Q: A proline just before the end of the target chain sits amid exposed hydrophobic strand residues. What does a surface like this want from a binder?

The target is a stretch of phenyloxazoline synthase MbtB from an unclassified Streptomyces: MAPNTESSPWIRRYNPAADARVRLLCLPHAGGSASFYLPLSRELGPGIDVLTVQYPGRQDRRHEPCIDSITGLADALVEEVLPWADRPLVPV

The starting minibinder has 68 residues: DDSDEELAEFIIEILKKFKKTGLVTPEFIKLIKKYGIINLKKELSKNVSEEEKKRKLELINRILAAVN

Modelled complex:
Amino acid sequence: MAPNTESSPWIRRYNPAADARVRLLCLPHAGGSASFYLPLSRELGPGIDVLTVQYPGRQDRRHEPCIDSITGLADALVEEVLPWADRPLVPV
Amino acid sequence: DDSDEELAEFIIEILKKFKKTGLVTPEFIKLIKKYGIINLKKELSKNVSEEEKKRKLELINRILAAVN
């Protein structure tokens, strides 16, 4: 049973794969957004669940304060993605 | 170029936390080698200087070392 993305503003799915055996955790870098990975999700097809991250301070989260430390950002993100680790969850 | 370094450092921090929680298995290591460096490999396919290619390869190697 896959987690529900409506419980977290951090996780976006463009091509949900209910029976996928692998989840990719796509991490936009500076200047990027979650939608940057849409072509990748289409290229990989339905066997891989592509999760993209929307960081606080970007796009539709621009009203939230940014997290300015890599350690702090990783702490916050890992807490939000643990429900998705029922399959191998691979950062990309 | 500084964004590549920040991404690699962020991935390394995430992998450290995954390691502490038991999420780094032999299957995971195979998968991160297959998928986890896609963005850096795509940057290497660009027409960039040999010095920049070397720096990106060093970042890839740092990421792979973090899971061992």

A: The binder begins with its first two helices lying across that proline, target Pro91, and the neighbouring strands and helices. Every structure and outcome here is a computational prediction about the interface, not a measurement.

Q: What happens when the binder changes leucine 7 to arginine, isoleucine 32 to histidine and asparagine 39 to valine?

A: The modelled interface improves, and this becomes the parent, the design that further replacements build on. Leu7 only packs against target Leu27, whereas Arg7 hydrogen-bonds to the backbone of Leu27 and Val92 and touches His29. His32 keeps target Val90 and bonds to Pro91's backbone, while Val39 rests on Val92. Satisfying exposed backbone may help, but the three share the credit.

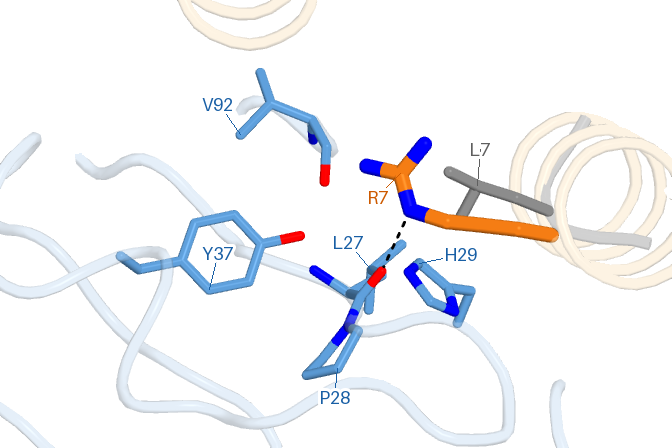
Leucine 7 to arginine near target Leu27, His29 and Val92, with the old side chain gray, the new orange and target residues blue. The close-ups each come from a single predicted structure, whose polar contacts are dashed; the discussion ignores those that don't recur across predictions.

Q: And glutamate 13 to methionine, leucine 23 to isoleucine and glycine 36 to aspartate?

A: This round is expected to hurt, so the parent stays. Met13 adds target Thr71, Ile23 keeps Ala85 and Asp36 remains peripheral. Binder Ile11 and Ile14 both lose target Leu27, which may outweigh the gains.

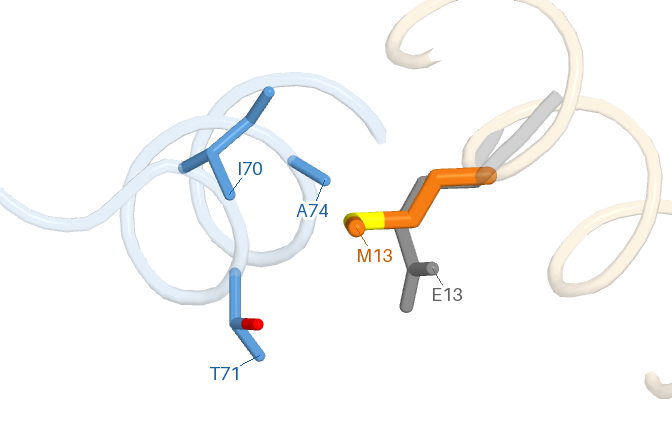
Glutamate 13 to methionine beside target Ile70, Thr71 and Ala74.

Q: What about isoleucine 11 to tryptophan, leucine 23 to isoleucine and glutamate 27 to phenylalanine?

A: The set is predicted to be severely damaging, with no reliable placement of the binder. Ile11 sits against target Leu27, where tryptophan may be too bulky, though its effect is not isolated.

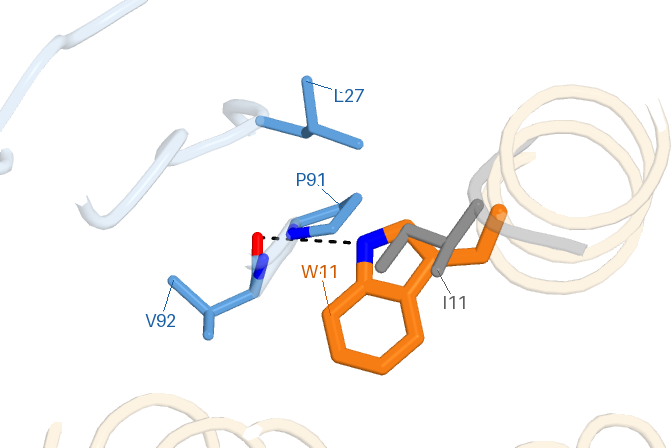
Isoleucine 11 to tryptophan with target Leu27, Pro91 and Val92.

Q: Phenylalanine 18 to tryptophan, with histidine 32 back to isoleucine?

A: The pair underperforms in silico. Trp18 meets the same target residues as Phe18, but Ile32 gives up the bond to target Pro91, and Arg7 loses its bond to target Leu27. Either replacement could be responsible.

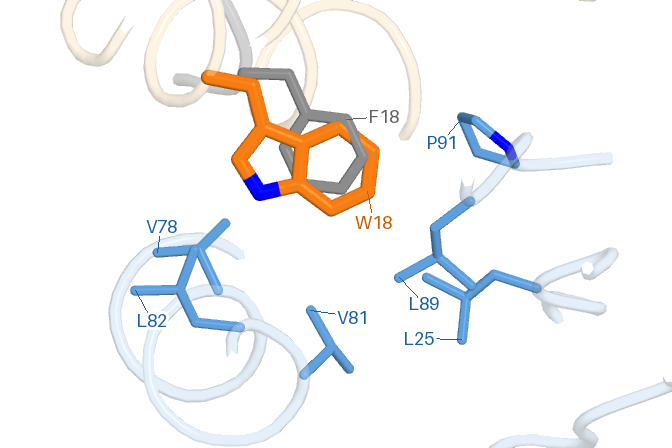
Phenylalanine 18 to tryptophan among target Val78, Val81, Leu89 and Pro91.

Q: How about histidine 32 to valine and isoleucine 63 to valine?

A: They are predicted to be tolerated, without displacing the parent. Val32 keeps target Val90 but lacks the Pro91 bond, suggesting that bond is dispensable. Position 63 has no lasting target contact either way.

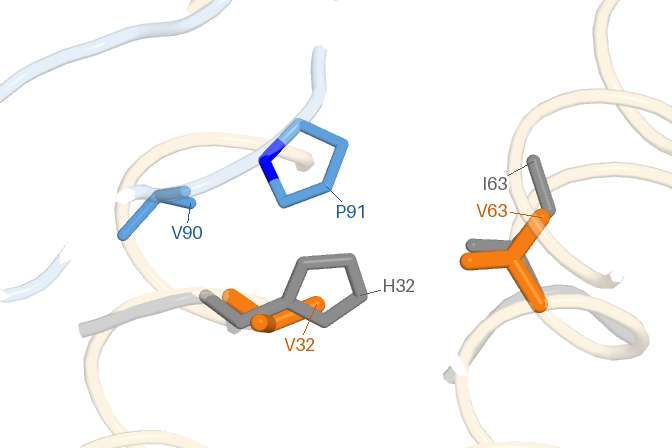
Histidine 32 to valine and isoleucine 63 to valine, with target Val90 and Pro91.

Q: Serine 3 to leucine, glutamate 13 to tryptophan and glutamate 27 to leucine?

A: The modelled interaction gets weaker. Trp13 adds target Thr71 and Leu27 settles on target Pro88, while Leu3 finds no steady partner. The cost may lie in Ile14 leaving target Leu27 and Lys17 losing its packing against target Ala74 and Asp75.

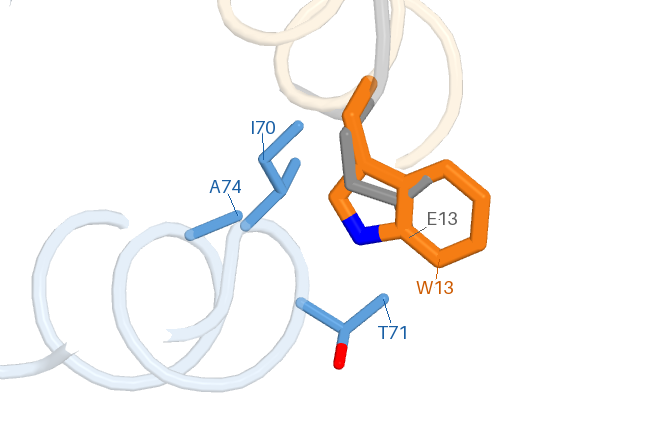
Glutamate 13 to tryptophan beside target Ile70, Thr71 and Ala74.

Q: What about phenylalanine 10 to leucine and glycine 36 to serine?

A: This pair is predicted to be advantageous and becomes the parent. Leu10 keeps target Leu27, Tyr55, Leu73 and Ala74 but not Leu77, and Ser36 only grazes the target. Binder Ile11 gains target Pro91 and Val92, so the smaller leucine may let the helix settle differently.

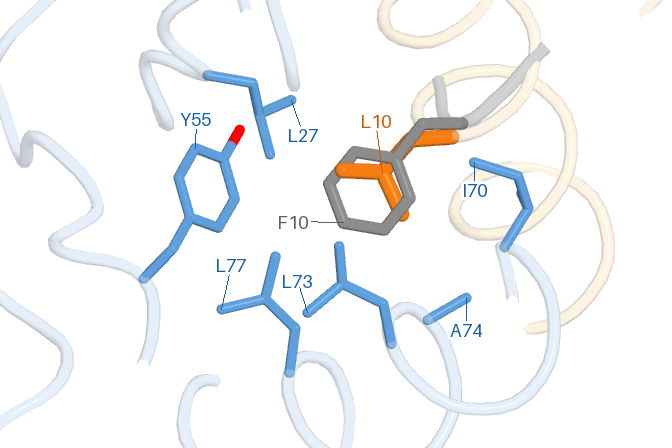
Phenylalanine 10 to leucine among target Leu27, Tyr55, Leu73 and Ala74.

Q: Arginine 7 to glutamate, with serine 36 back to glycine?

A: That is expected to hurt badly, and no credible complex emerges. Earlier parents accommodate Gly36, so suspicion falls on Glu7, whose side chain cannot donate arginine's hydrogen bonds to the target backbone.

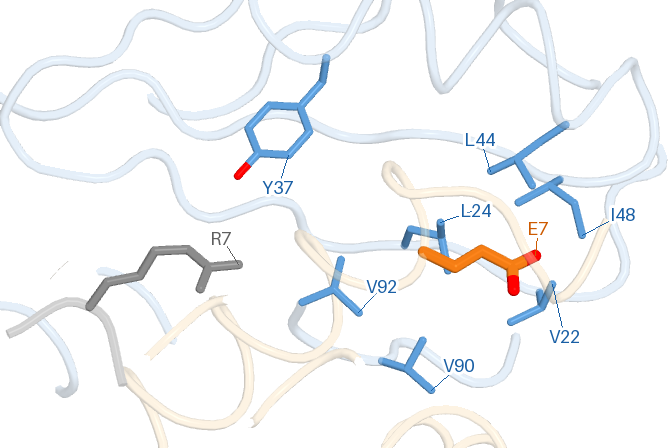
Arginine 7 to glutamate, overlaid on the parent's pose, with target Leu24, Tyr37, Val90 and Val92.

Q: And arginine 7 to lysine with leucine 31 to asparagine?

A: The modelled interface deteriorates sharply. Lys7 bonds to target Leu27 and Tyr37 but loses Val92 and His29, while Asn31 gives up leucine's packing against target Val22 and Pro88. Both arginine's forked tip and the hydrophobic contact may matter.

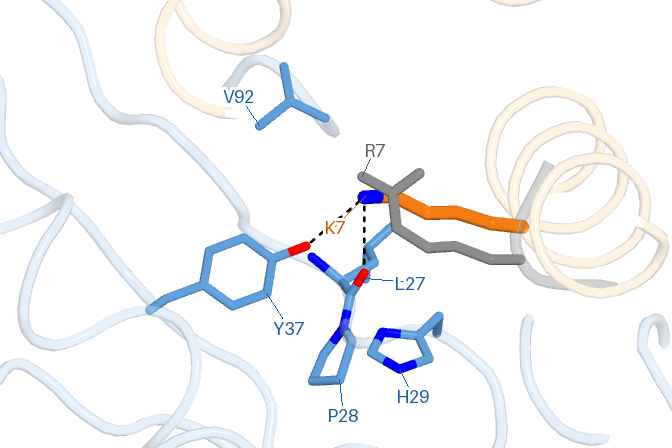
Arginine 7 to lysine near target Leu27, Tyr37 and Val92.

Q: Lysine 42 to methionine and valine 48 to isoleucine?

A: The modelled interaction is essentially unchanged, and the parent stays. Met42 trades a salt bridge with target Glu43 for packing against Leu40, apparently an even exchange. Binder position 48 stays off the interface.

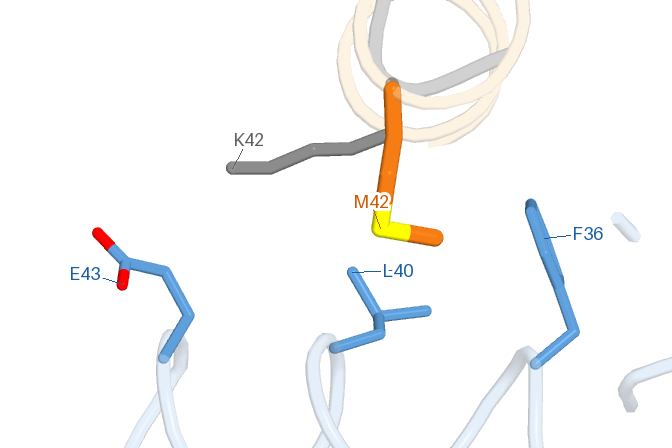
Lysine 42 to methionine near target Phe36, Leu40 and Glu43.

Q: What comes of isoleucine 14 to glutamate and leucine 15 to arginine?

A: They are predicted to be highly damaging, leaving no dependable pose. Ile14 covers target Leu27, Val78 and Pro91, and Leu15 also meets Pro91. Burying charges against that nonpolar surface is probably costly.

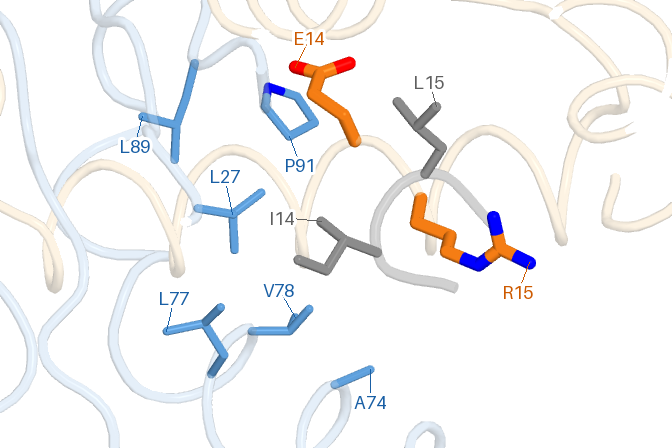
Isoleucine 14 to glutamate and leucine 15 to arginine, overlaid on the parent's pose, with target Leu27, Val78 and Pro91.

Q: Glutamate 6 to histidine and leucine 15 to tryptophan?

A: This variant underperforms in silico. His6 sits closer against target Ile70 and Trp15 retains Pro91, but binder Phe28 loses that proline, perhaps crowded by the larger ring.

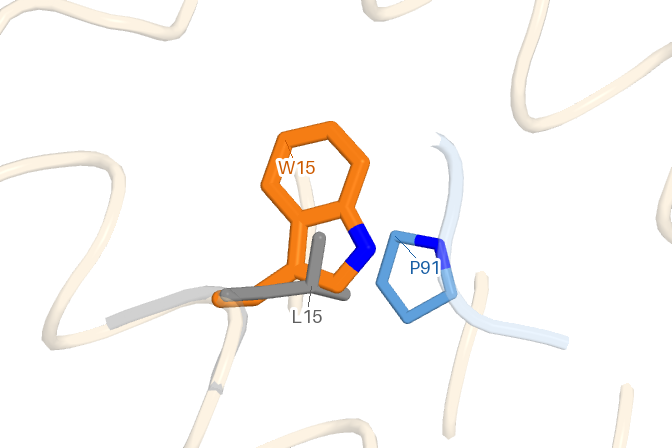
Leucine 15 to tryptophan beside target Pro91.

Q: How about lysine 17 to phenylalanine and leucine 31 to tyrosine?

A: Together they are predicted to be tolerated, though they are not carried forward. Phe17 gives up the salt bridge with target Asp75 but keeps Val78 and reaches Leu82, which may compensate. Tyr31 preserves leucine's contacts with target Val22 and Pro88.

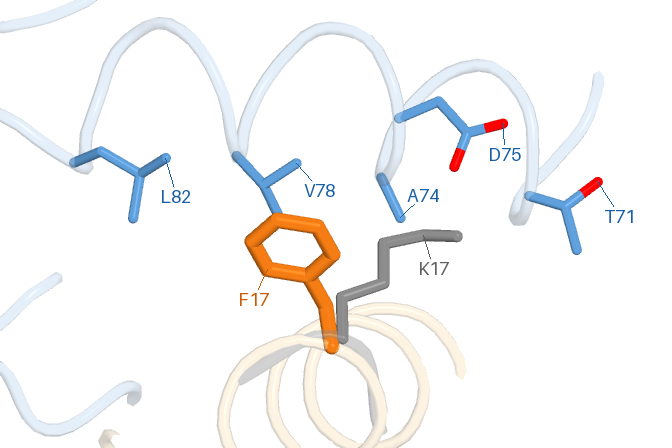
Lysine 17 to phenylalanine near target Asp75, Val78 and Leu82.

Q: Arginine 7 to phenylalanine and serine 36 to alanine?

A: The modelled interaction weakens. Phe7 lies against target Leu27, His29 and Val92 without arginine's hydrogen bonds, and Ala36 remains marginal. Packing alone seems an incomplete substitute.

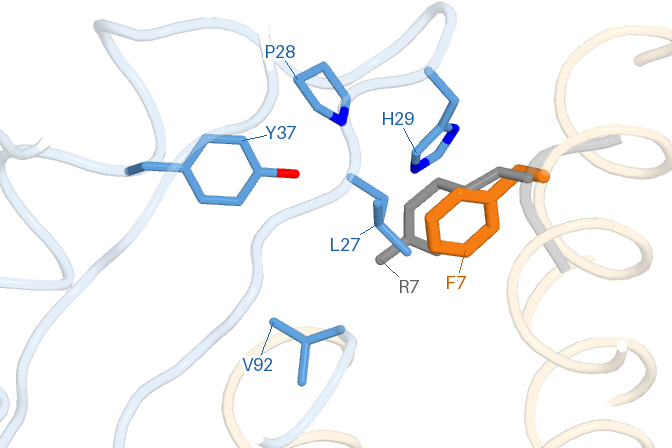
Arginine 7 to phenylalanine near target Leu27, His29 and Val92.

Q: And lysine 17 to glutamate with phenylalanine 18 to isoleucine?

A: This round is expected to hurt greatly. Glu17 loses the salt bridge and may be repelled by target Asp75. Ile18 touches target Pro91 but no longer covers Val78, Val81 and Leu89 as the ring does.

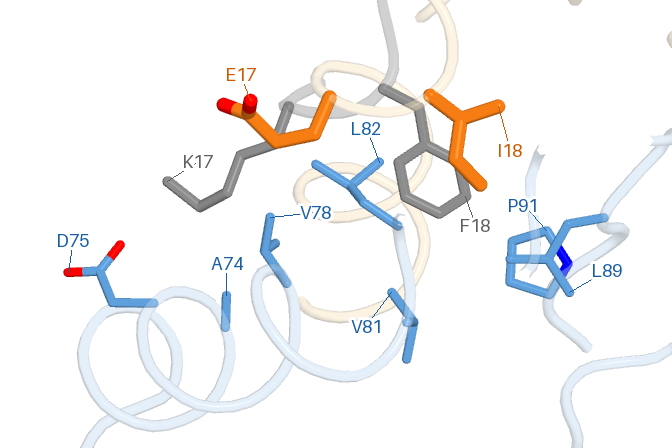
Lysine 17 to glutamate and phenylalanine 18 to isoleucine, with target Asp75, Val78, Val81 and Leu89.

Q: Leucine 23 to threonine and tyrosine 35 to leucine?

A: The modelled interface deteriorates severely, and the binder shifts. Thr23 lets go of target Ala85, while Leu35 meets target Pro91 instead of tyrosine's partners Val22, Leu24 and Ile48. The lost contacts may help hold the binder's orientation.

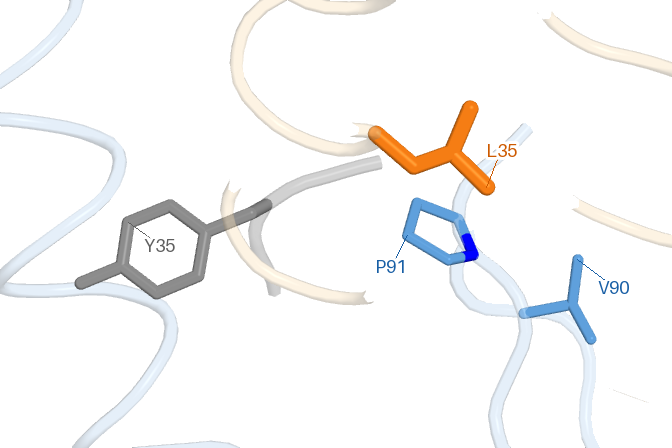
Tyrosine 35 to leucine, with the parent overlaid on the new pose, near target Val90 and Pro91.

Q: Which design comes out best overall?

A: The parent carrying Arg7, Leu10, His32, Ser36 and Val39 far outperforms the start in silico, with a confidently predicted interface.

Its sequence is: DDSDEERAELIIEILKKFKKTGLVTPEFIKLHKKYSIIVLKKELSKNVSEEEKKRKLELINRILAAVN

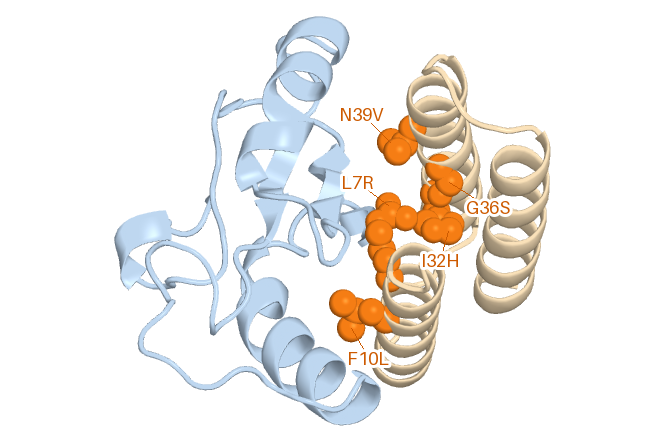
The final complex, with the target pale blue, the binder pale orange and side chains that differ from the start as orange spheres.

Q: So what does this target want?

A: The predictions favor a hydrophobic face with arginine at binder position 7, bonding to the backbone of target Leu27 and Val92. They favor medium aliphatic side chains at 10, 11, 14 and 15 around target Leu27 and Pro91, aromatic rings at 18, 28 and 35, and nonpolar contact at 23, 31 and 39. Positions 17 and 42 appear to accept either a salt-bridging lysine or a hydrophobic substitute, and 32 either histidine or valine.

Since replacements come in groups, these preferences are inferences. The predictions argue against charges at 14 and 15, glutamate at 7 or 17, tryptophan in the contact face, and shrinking the rings at 18 and 35.